The target is a DUF732 domain-containing protein from Mycobacterium timonense.

Target sequence: MCGLTVAVVCAGNAHADQSSDNYVHKYGFLVCAMLDRDPVLTPQRFANIVGYIQRDGSLTEDEATTAVADSSSQWCPEHSLDVQKATSQR

Starting minibinder: SLAEQKQRRLDEARIGFRKQVAPIADRLKGEEEAKAAKDPGMTKADVSNNAARALKKESEELPEAYLEKKSAIIAEYAN

Every structure and binding outcome here is a prediction from modelling, and none has been measured.

## Variant 1: R53Q

What does R53Q do to affinity for the target?

Result: It leaves predicted affinity about unchanged. Position 53, on the binder's second helix, hydrogen-bonds to target Tyr52 through its backbone. Glutamine keeps that bond and adds another to Tyr52, while binder Arg14 loses its bond to the backbone of target Trp75. The starting design remains the parent, meaning the best design so far.

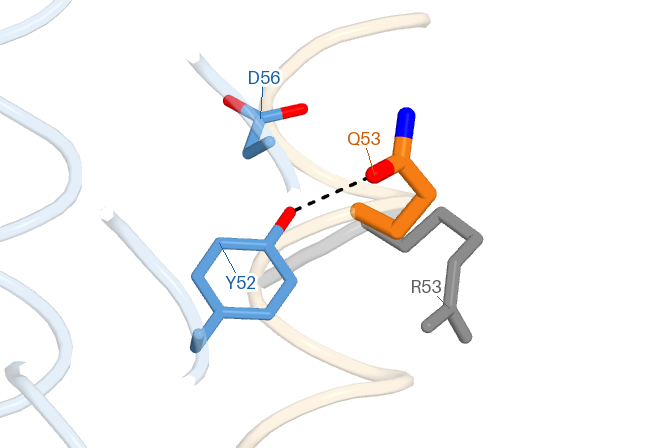
R53Q near target Tyr52 and Asp56, with the old side chain gray, the new one orange and target residues blue. Dashes in these pictures mark polar contacts in a single prediction; the discussion ignores those that don't recur across predictions.

## Variant 2: K56Y

What would you expect K56Y to do to binding strength, if anything?

Result: It is predicted to weaken binding sharply. Binder Lys56, on helix 2, lies against target Tyr27 and Leu30 and forms a salt bridge with target Asp56. Tyrosine gives up the bridge and Leu30, instead touching target Tyr27 and Phe29 and hydrogen-bonding to the Lys26 backbone.

The pose shifts, and although binder Arg53 now pairs with Asp56, that does not compensate. A bulky, neutral ring seems a poor substitute for lysine.

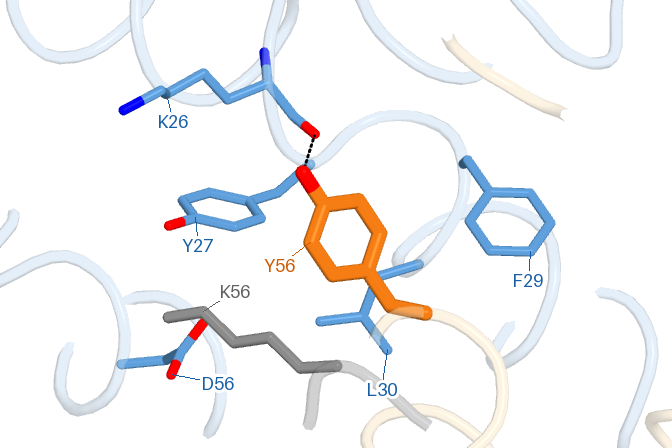
K56Y with target Lys26, Tyr27, Phe29, Leu30 and Asp56.

## Variant 3: K56M

True or false: the K56M variant binds less tightly than the parent?

Result: True, it is predicted to bind less tightly. Methionine resembles lysine's flexible carbon chain and keeps the contacts with target Tyr27 and Leu30, but it cannot form the salt bridge to Asp56. That suggests the positive charge itself contributes.

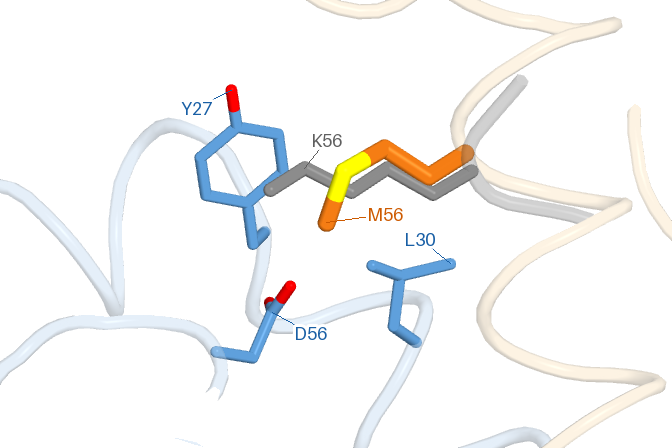
K56M with target Tyr27, Leu30 and Asp56.

## Variant 4: R53A

If the binder carried R53A, would its binding get stronger?

Result: No, modelled binding stays about the same. Alanine removes most of the side chain, yet the backbone hydrogen bond to target Tyr52 survives. Arginine's length and charge appear dispensable here.

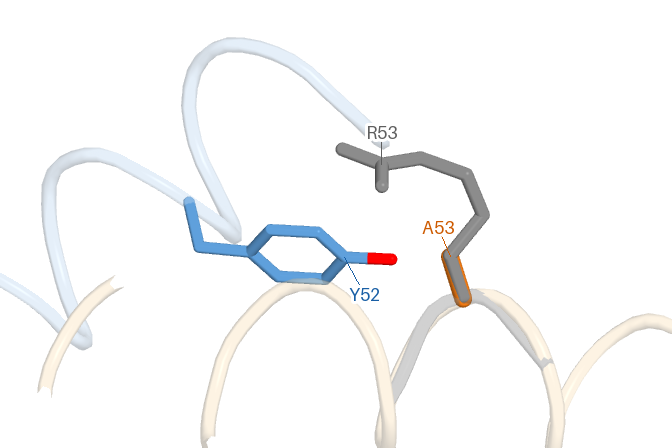
R53A beside target Tyr52.

## Variant 5: P63L

Does P63L leave the binder's affinity where it was?

Result: No, predicted affinity increases. Pro63, on helix 2, touches only target Phe29, whereas leucine also reaches Lys26 and Tyr27. Binder Arg14 and Leu67 lose contact with target Pro77 and His25, respectively.

The gain may come from better nonpolar coverage of this aromatic patch, from removing a proline that strains the helix, or both. This variant becomes the parent.

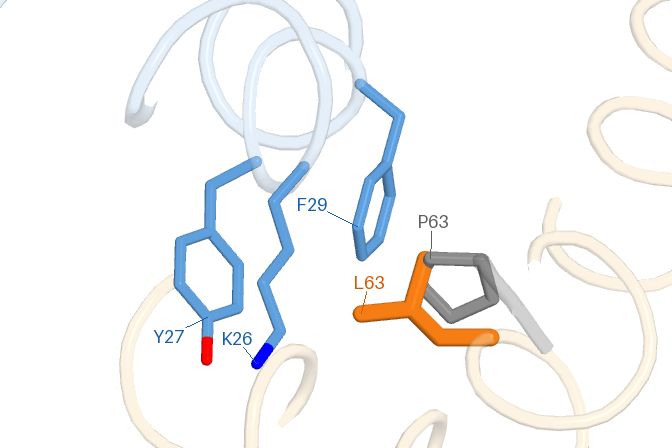
P63L with target Lys26, Tyr27 and Phe29.

## Variant 6: K56D

True or false: K56D strengthens binding to the target?

Result: False; predicted binding gets much weaker. The model cannot place this variant reliably, so its contacts are unknown. In the parent's pose, a short, negative side chain would replace the lysine that pairs with target Asp56. Repulsion and lost packing against Tyr27 and Leu30 are plausible causes.

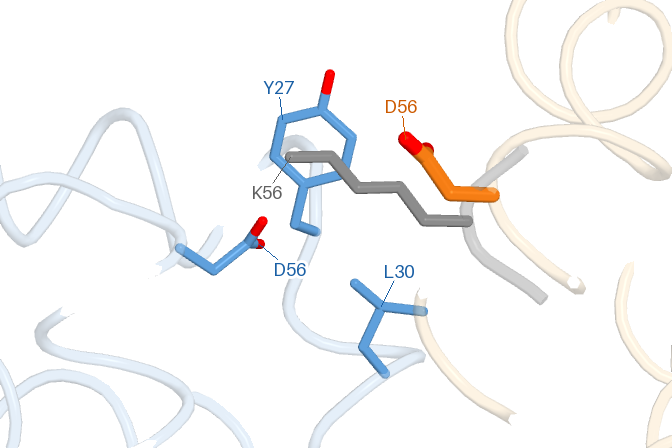
K56D laid onto the parent's pose, with target Tyr27, Leu30 and Asp56.

## Variant 7: A52M

How does A52M affect affinity for the target?

Result: Computed affinity hardly moves. Binder Ala52, on helix 2, nestles against target Met34 and Tyr52. Methionine keeps both and extends to Ala33, while binder Asn49 loses its hydrogen bond to target Asn48. There seems to be room for a longer side chain, but no net reward.

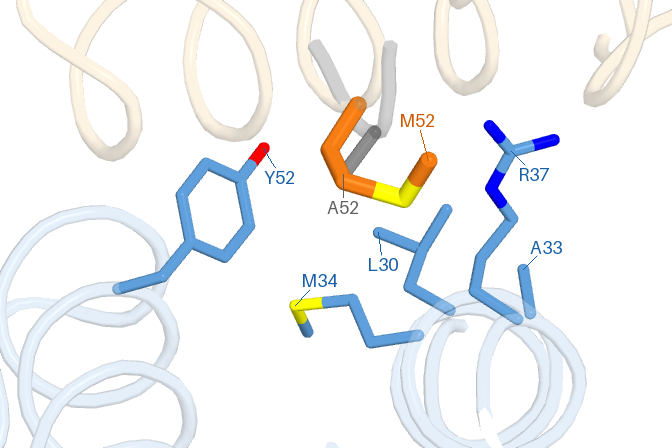
A52M with target Leu30, Ala33, Met34, Arg37 and Tyr52.

## Variant 8: R53I

What, if anything, should R53I do to the strength of binding?

Result: Next to nothing, according to the prediction. Isoleucine trades the backbone hydrogen bond to target Tyr52 for packing against the same residue. Position 53 evidently accepts charged, polar, small and branched side chains alike.

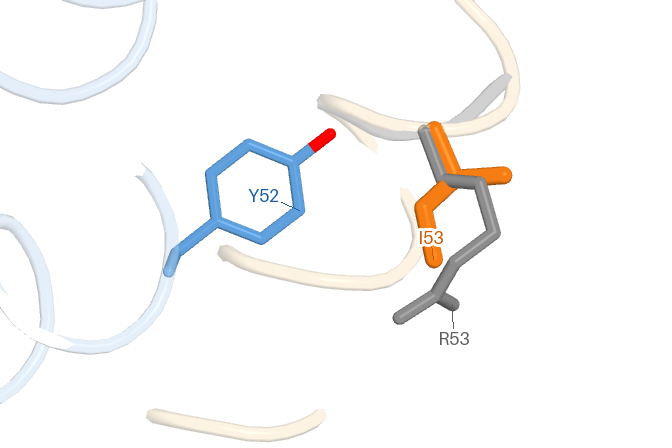
R53I beside target Tyr52.

## Variant 9: E60K

True or false: the E60K variant holds the target less tightly than the parent does?

Result: False; predicted binding is roughly equal. Neither glutamate nor lysine at this helix 2 position makes lasting contact with the target, which probably explains why reversing the charge matters so little.

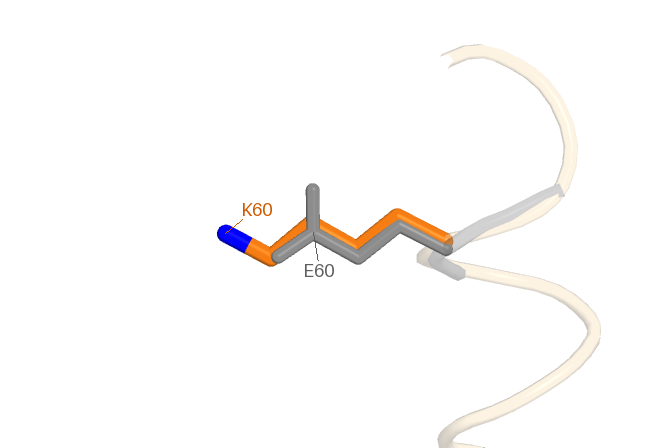
E60K, with no target residue close enough to draw.

## Variant 10: A45P

Would the binder grip the target more strongly with A45P?

Result: No, modelled binding weakens greatly instead. Ala45, on helix 2, only grazes target Asn48. Proline makes no consistent contact, and the binder adopts a different pose. So slight a contact is unlikely to explain the loss. More plausibly, proline's rigid ring and missing backbone NH disturb the helix.

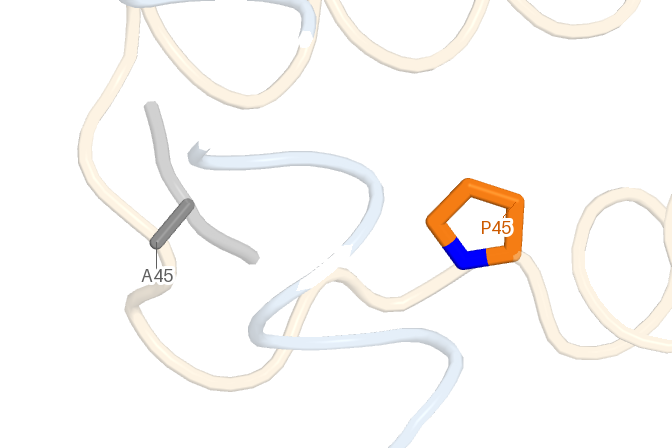
A45P, with the old binder laid onto the new pose and no target residue close enough to draw.

## Variant 11: N49D

Does N49D leave affinity intact?

Result: Yes, predicted affinity is intact. Binder Asn49, on helix 2, hydrogen-bonds to target Asn48 and rests against Tyr52. Aspartate keeps the Tyr52 contact and swaps the hydrogen bond for a salt bridge with target Arg55. The two polar interactions may be worth about the same.

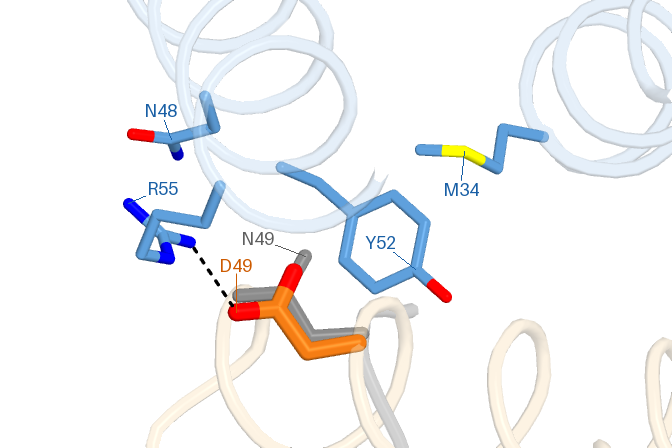
N49D with target Met34, Asn48, Tyr52 and Arg55.

## Variant 12: S48M

True or false: S48M tightens binding?

Result: False; computed binding is essentially unchanged. In the parent, Ser48 on helix 2 just brushes target Met34, Arg37 and Asn48. Methionine settles against Met34, Asn48 and Ile49. The contacts do not explain why this fuller packing brings no benefit.

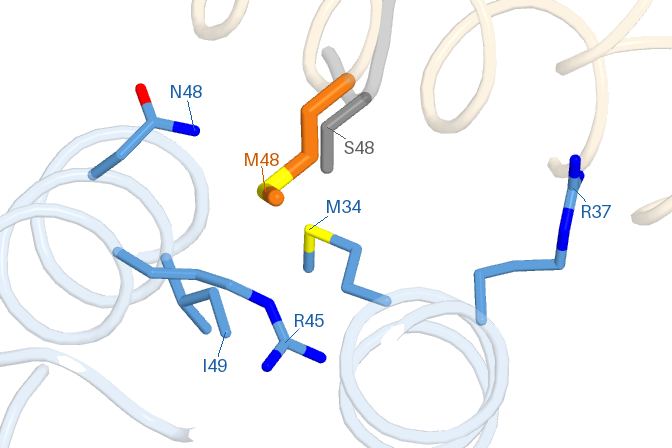
S48M with target Met34, Arg37, Arg45, Asn48 and Ile49.

## Variant 13: N49F

What does N49F do to the binder's affinity?

Result: It leaves modelled affinity much as it was. Phenylalanine cannot keep the hydrogen bond to target Asn48, but it lies against Tyr52 and Arg55. Binder Arg53 also loses its backbone bond to Tyr52. The ring's packing may roughly offset these polar losses.

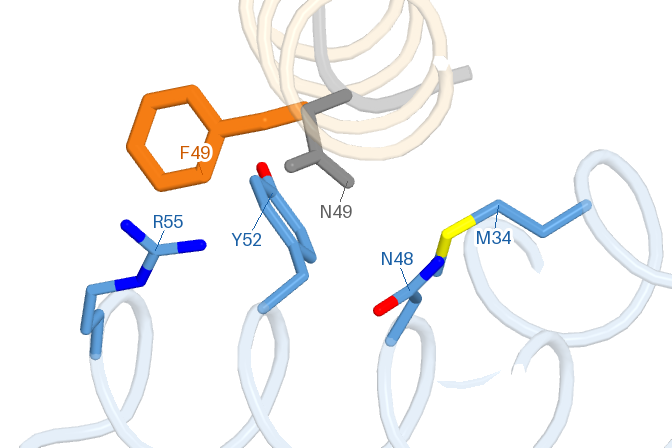
N49F with target Met34, Asn48, Tyr52 and Arg55.

## Variant 14: L63V

What effect would you expect from L63V, if any?

Result: Predicted binding barely changes. The shorter valine still touches target Lys26 and Phe29 but no longer reaches Tyr27. That contact therefore seems inessential to leucine's earlier gain, which more likely reflects the contact with Lys26 or the removal of proline. The parent keeps Leu63.

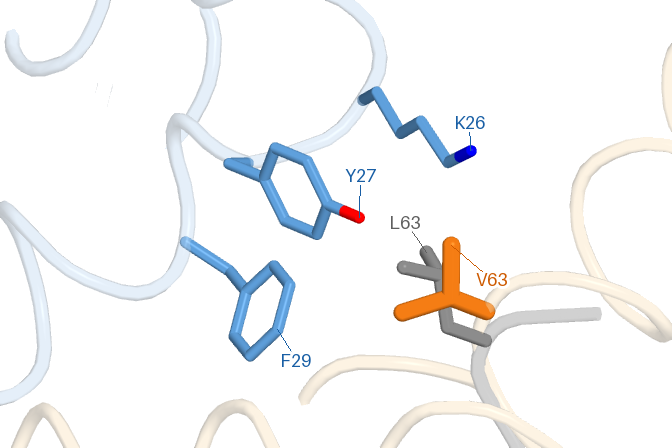
L63V with target Lys26, Tyr27 and Phe29.

## Variant 15: A45D

True or false: the A45D variant binds more weakly than the parent?

Result: False; the two are predicted to bind about equally. Aspartate turns alanine's glancing touch on target Asn48 into closer packing. Since this position tolerates a larger, charged residue, proline's trouble looks more like a backbone problem.

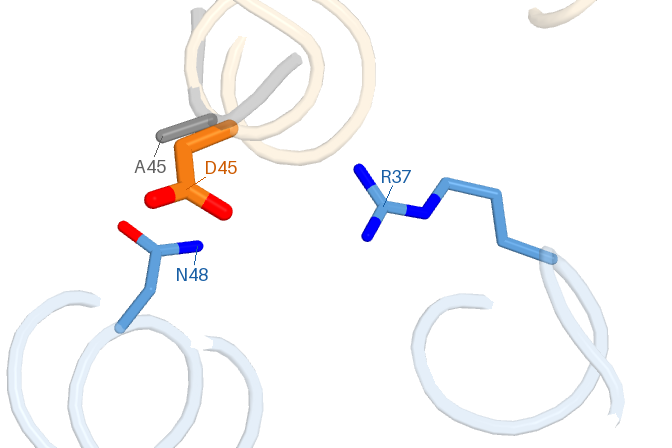
A45D with target Arg37 and Asn48.

## Variant 16: N49Y

If the binder carried N49Y, would it bind more strongly?

Result: No, expected binding stays about level. Like phenylalanine, tyrosine contacts target Tyr52 and Arg55, at the cost of the Asn48 hydrogen bond and binder Arg53's backbone bond to Tyr52. Its hydroxyl adds no apparent advantage.

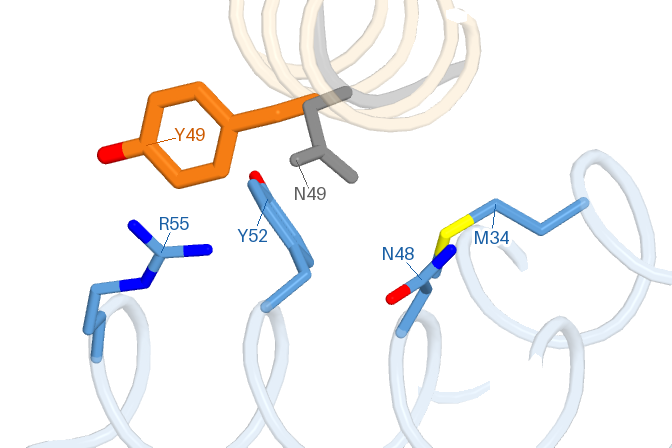
N49Y with target Met34, Asn48, Tyr52 and Arg55.

## Variant 17: F17Y

Does F17Y preserve the binder's affinity?

Result: No, predicted affinity drops steeply. Binder Phe17, on helix 1, sits against target Phe29 and Trp75, and tyrosine touches the same pair. Elsewhere, binder Lys56 loses target Leu30 and binder Leu63 loses target Phe29, while binder Arg14 and Lys29 gain hydrogen bonds to the backbones of target Gln74 and Arg37.

The contacts alone do not account for so large a drop. The added hydroxyl may be costly to fit or bury in these nonpolar surroundings.

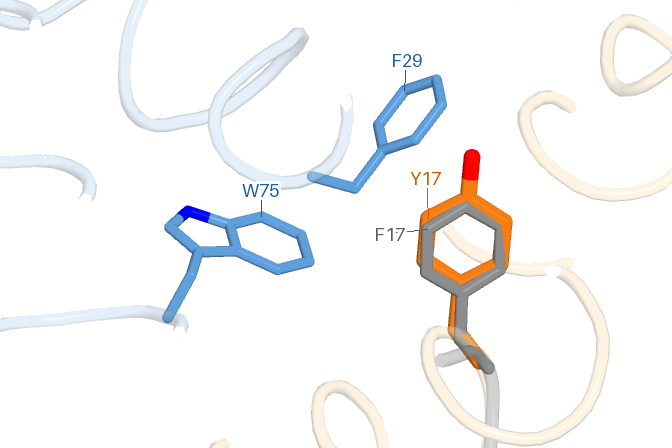
F17Y with target Phe29 and Trp75.

## Variant 18: K29F

True or false: K29F strengthens binding to the target?

Result: True, predicted binding improves. Binder Lys29, on helix 1, lies against target Arg37, which is also positive. Phenylalanine keeps that contact and adds target Ala33 and Met34. The likely benefit is that it covers a nonpolar patch while replacing a like charge with a ring, a good partner for arginine. This variant becomes the parent.

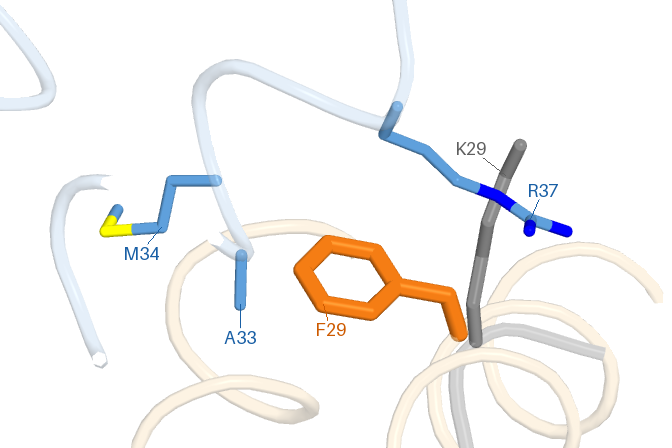
K29F with target Ala33, Met34 and Arg37.

## Variant 19: F17M

What happens to affinity with F17M?

Result: It is predicted to stay about the same. Methionine keeps the contacts with target Phe29 and Trp75. Binder Leu55 and Leu63 lose touch with target Phe29, and binder Arg14 moves its hydrogen bond from the Trp75 backbone to that of Gln74. Position 17 seems to need nonpolar character more than a ring. The parent keeps Phe17.

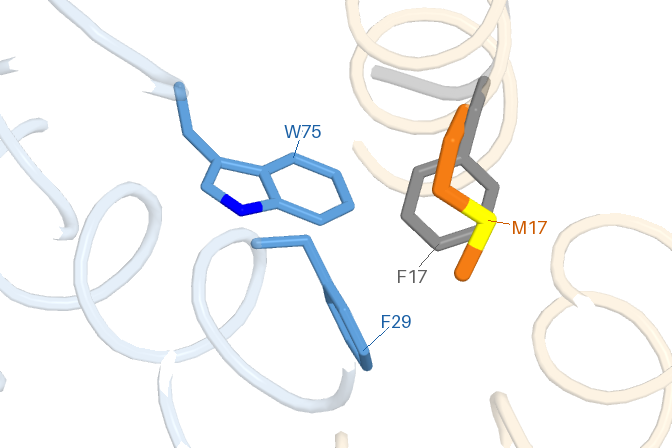
F17M with target Phe29 and Trp75.

## What this target wants

The best design is P63L+K29F, predicted to bind far better than the start and with a confidently modelled interface.

Final sequence: SLAEQKQRRLDEARIGFRKQVAPIADRLFGEEEAKAAKDPGMTKADVSNNAARALKKESEELLEAYLEKKSAIIAEYAN

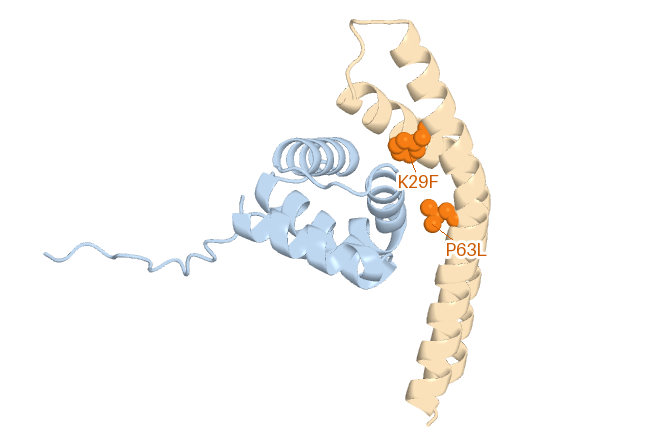
The final complex, with the target pale blue, the binder pale orange and the side chains that differ from the start as orange spheres.

The predictions favor nonpolar side chains around target Phe29 and Trp75: phenylalanine or methionine at binder position 17, and leucine or valine at 63. They also favor phenylalanine over lysine at binder position 29, facing target Ala33, Met34 and Arg37. At binder position 56, lysine beats every replacement tried, probably because it combines packing on Tyr27 and Leu30 with a salt bridge to target Asp56.

Other modelled contacts go untested. Binder Val21, Leu55 and Ser59 help surround target Phe29, and binder Arg14 and Tyr66 lie against Trp75. Binder Arg18 forms salt bridges with target Asp36 and Glu78, as binder Asp26 and Glu33 do with Arg37.

Binder positions 48, 49, 52, 53 and 60 tolerate the changes tried, without a predicted gain from extra contacts. The predictions argue against proline at 45, tyrosine at 17, and losing or reversing the positive charge at 56.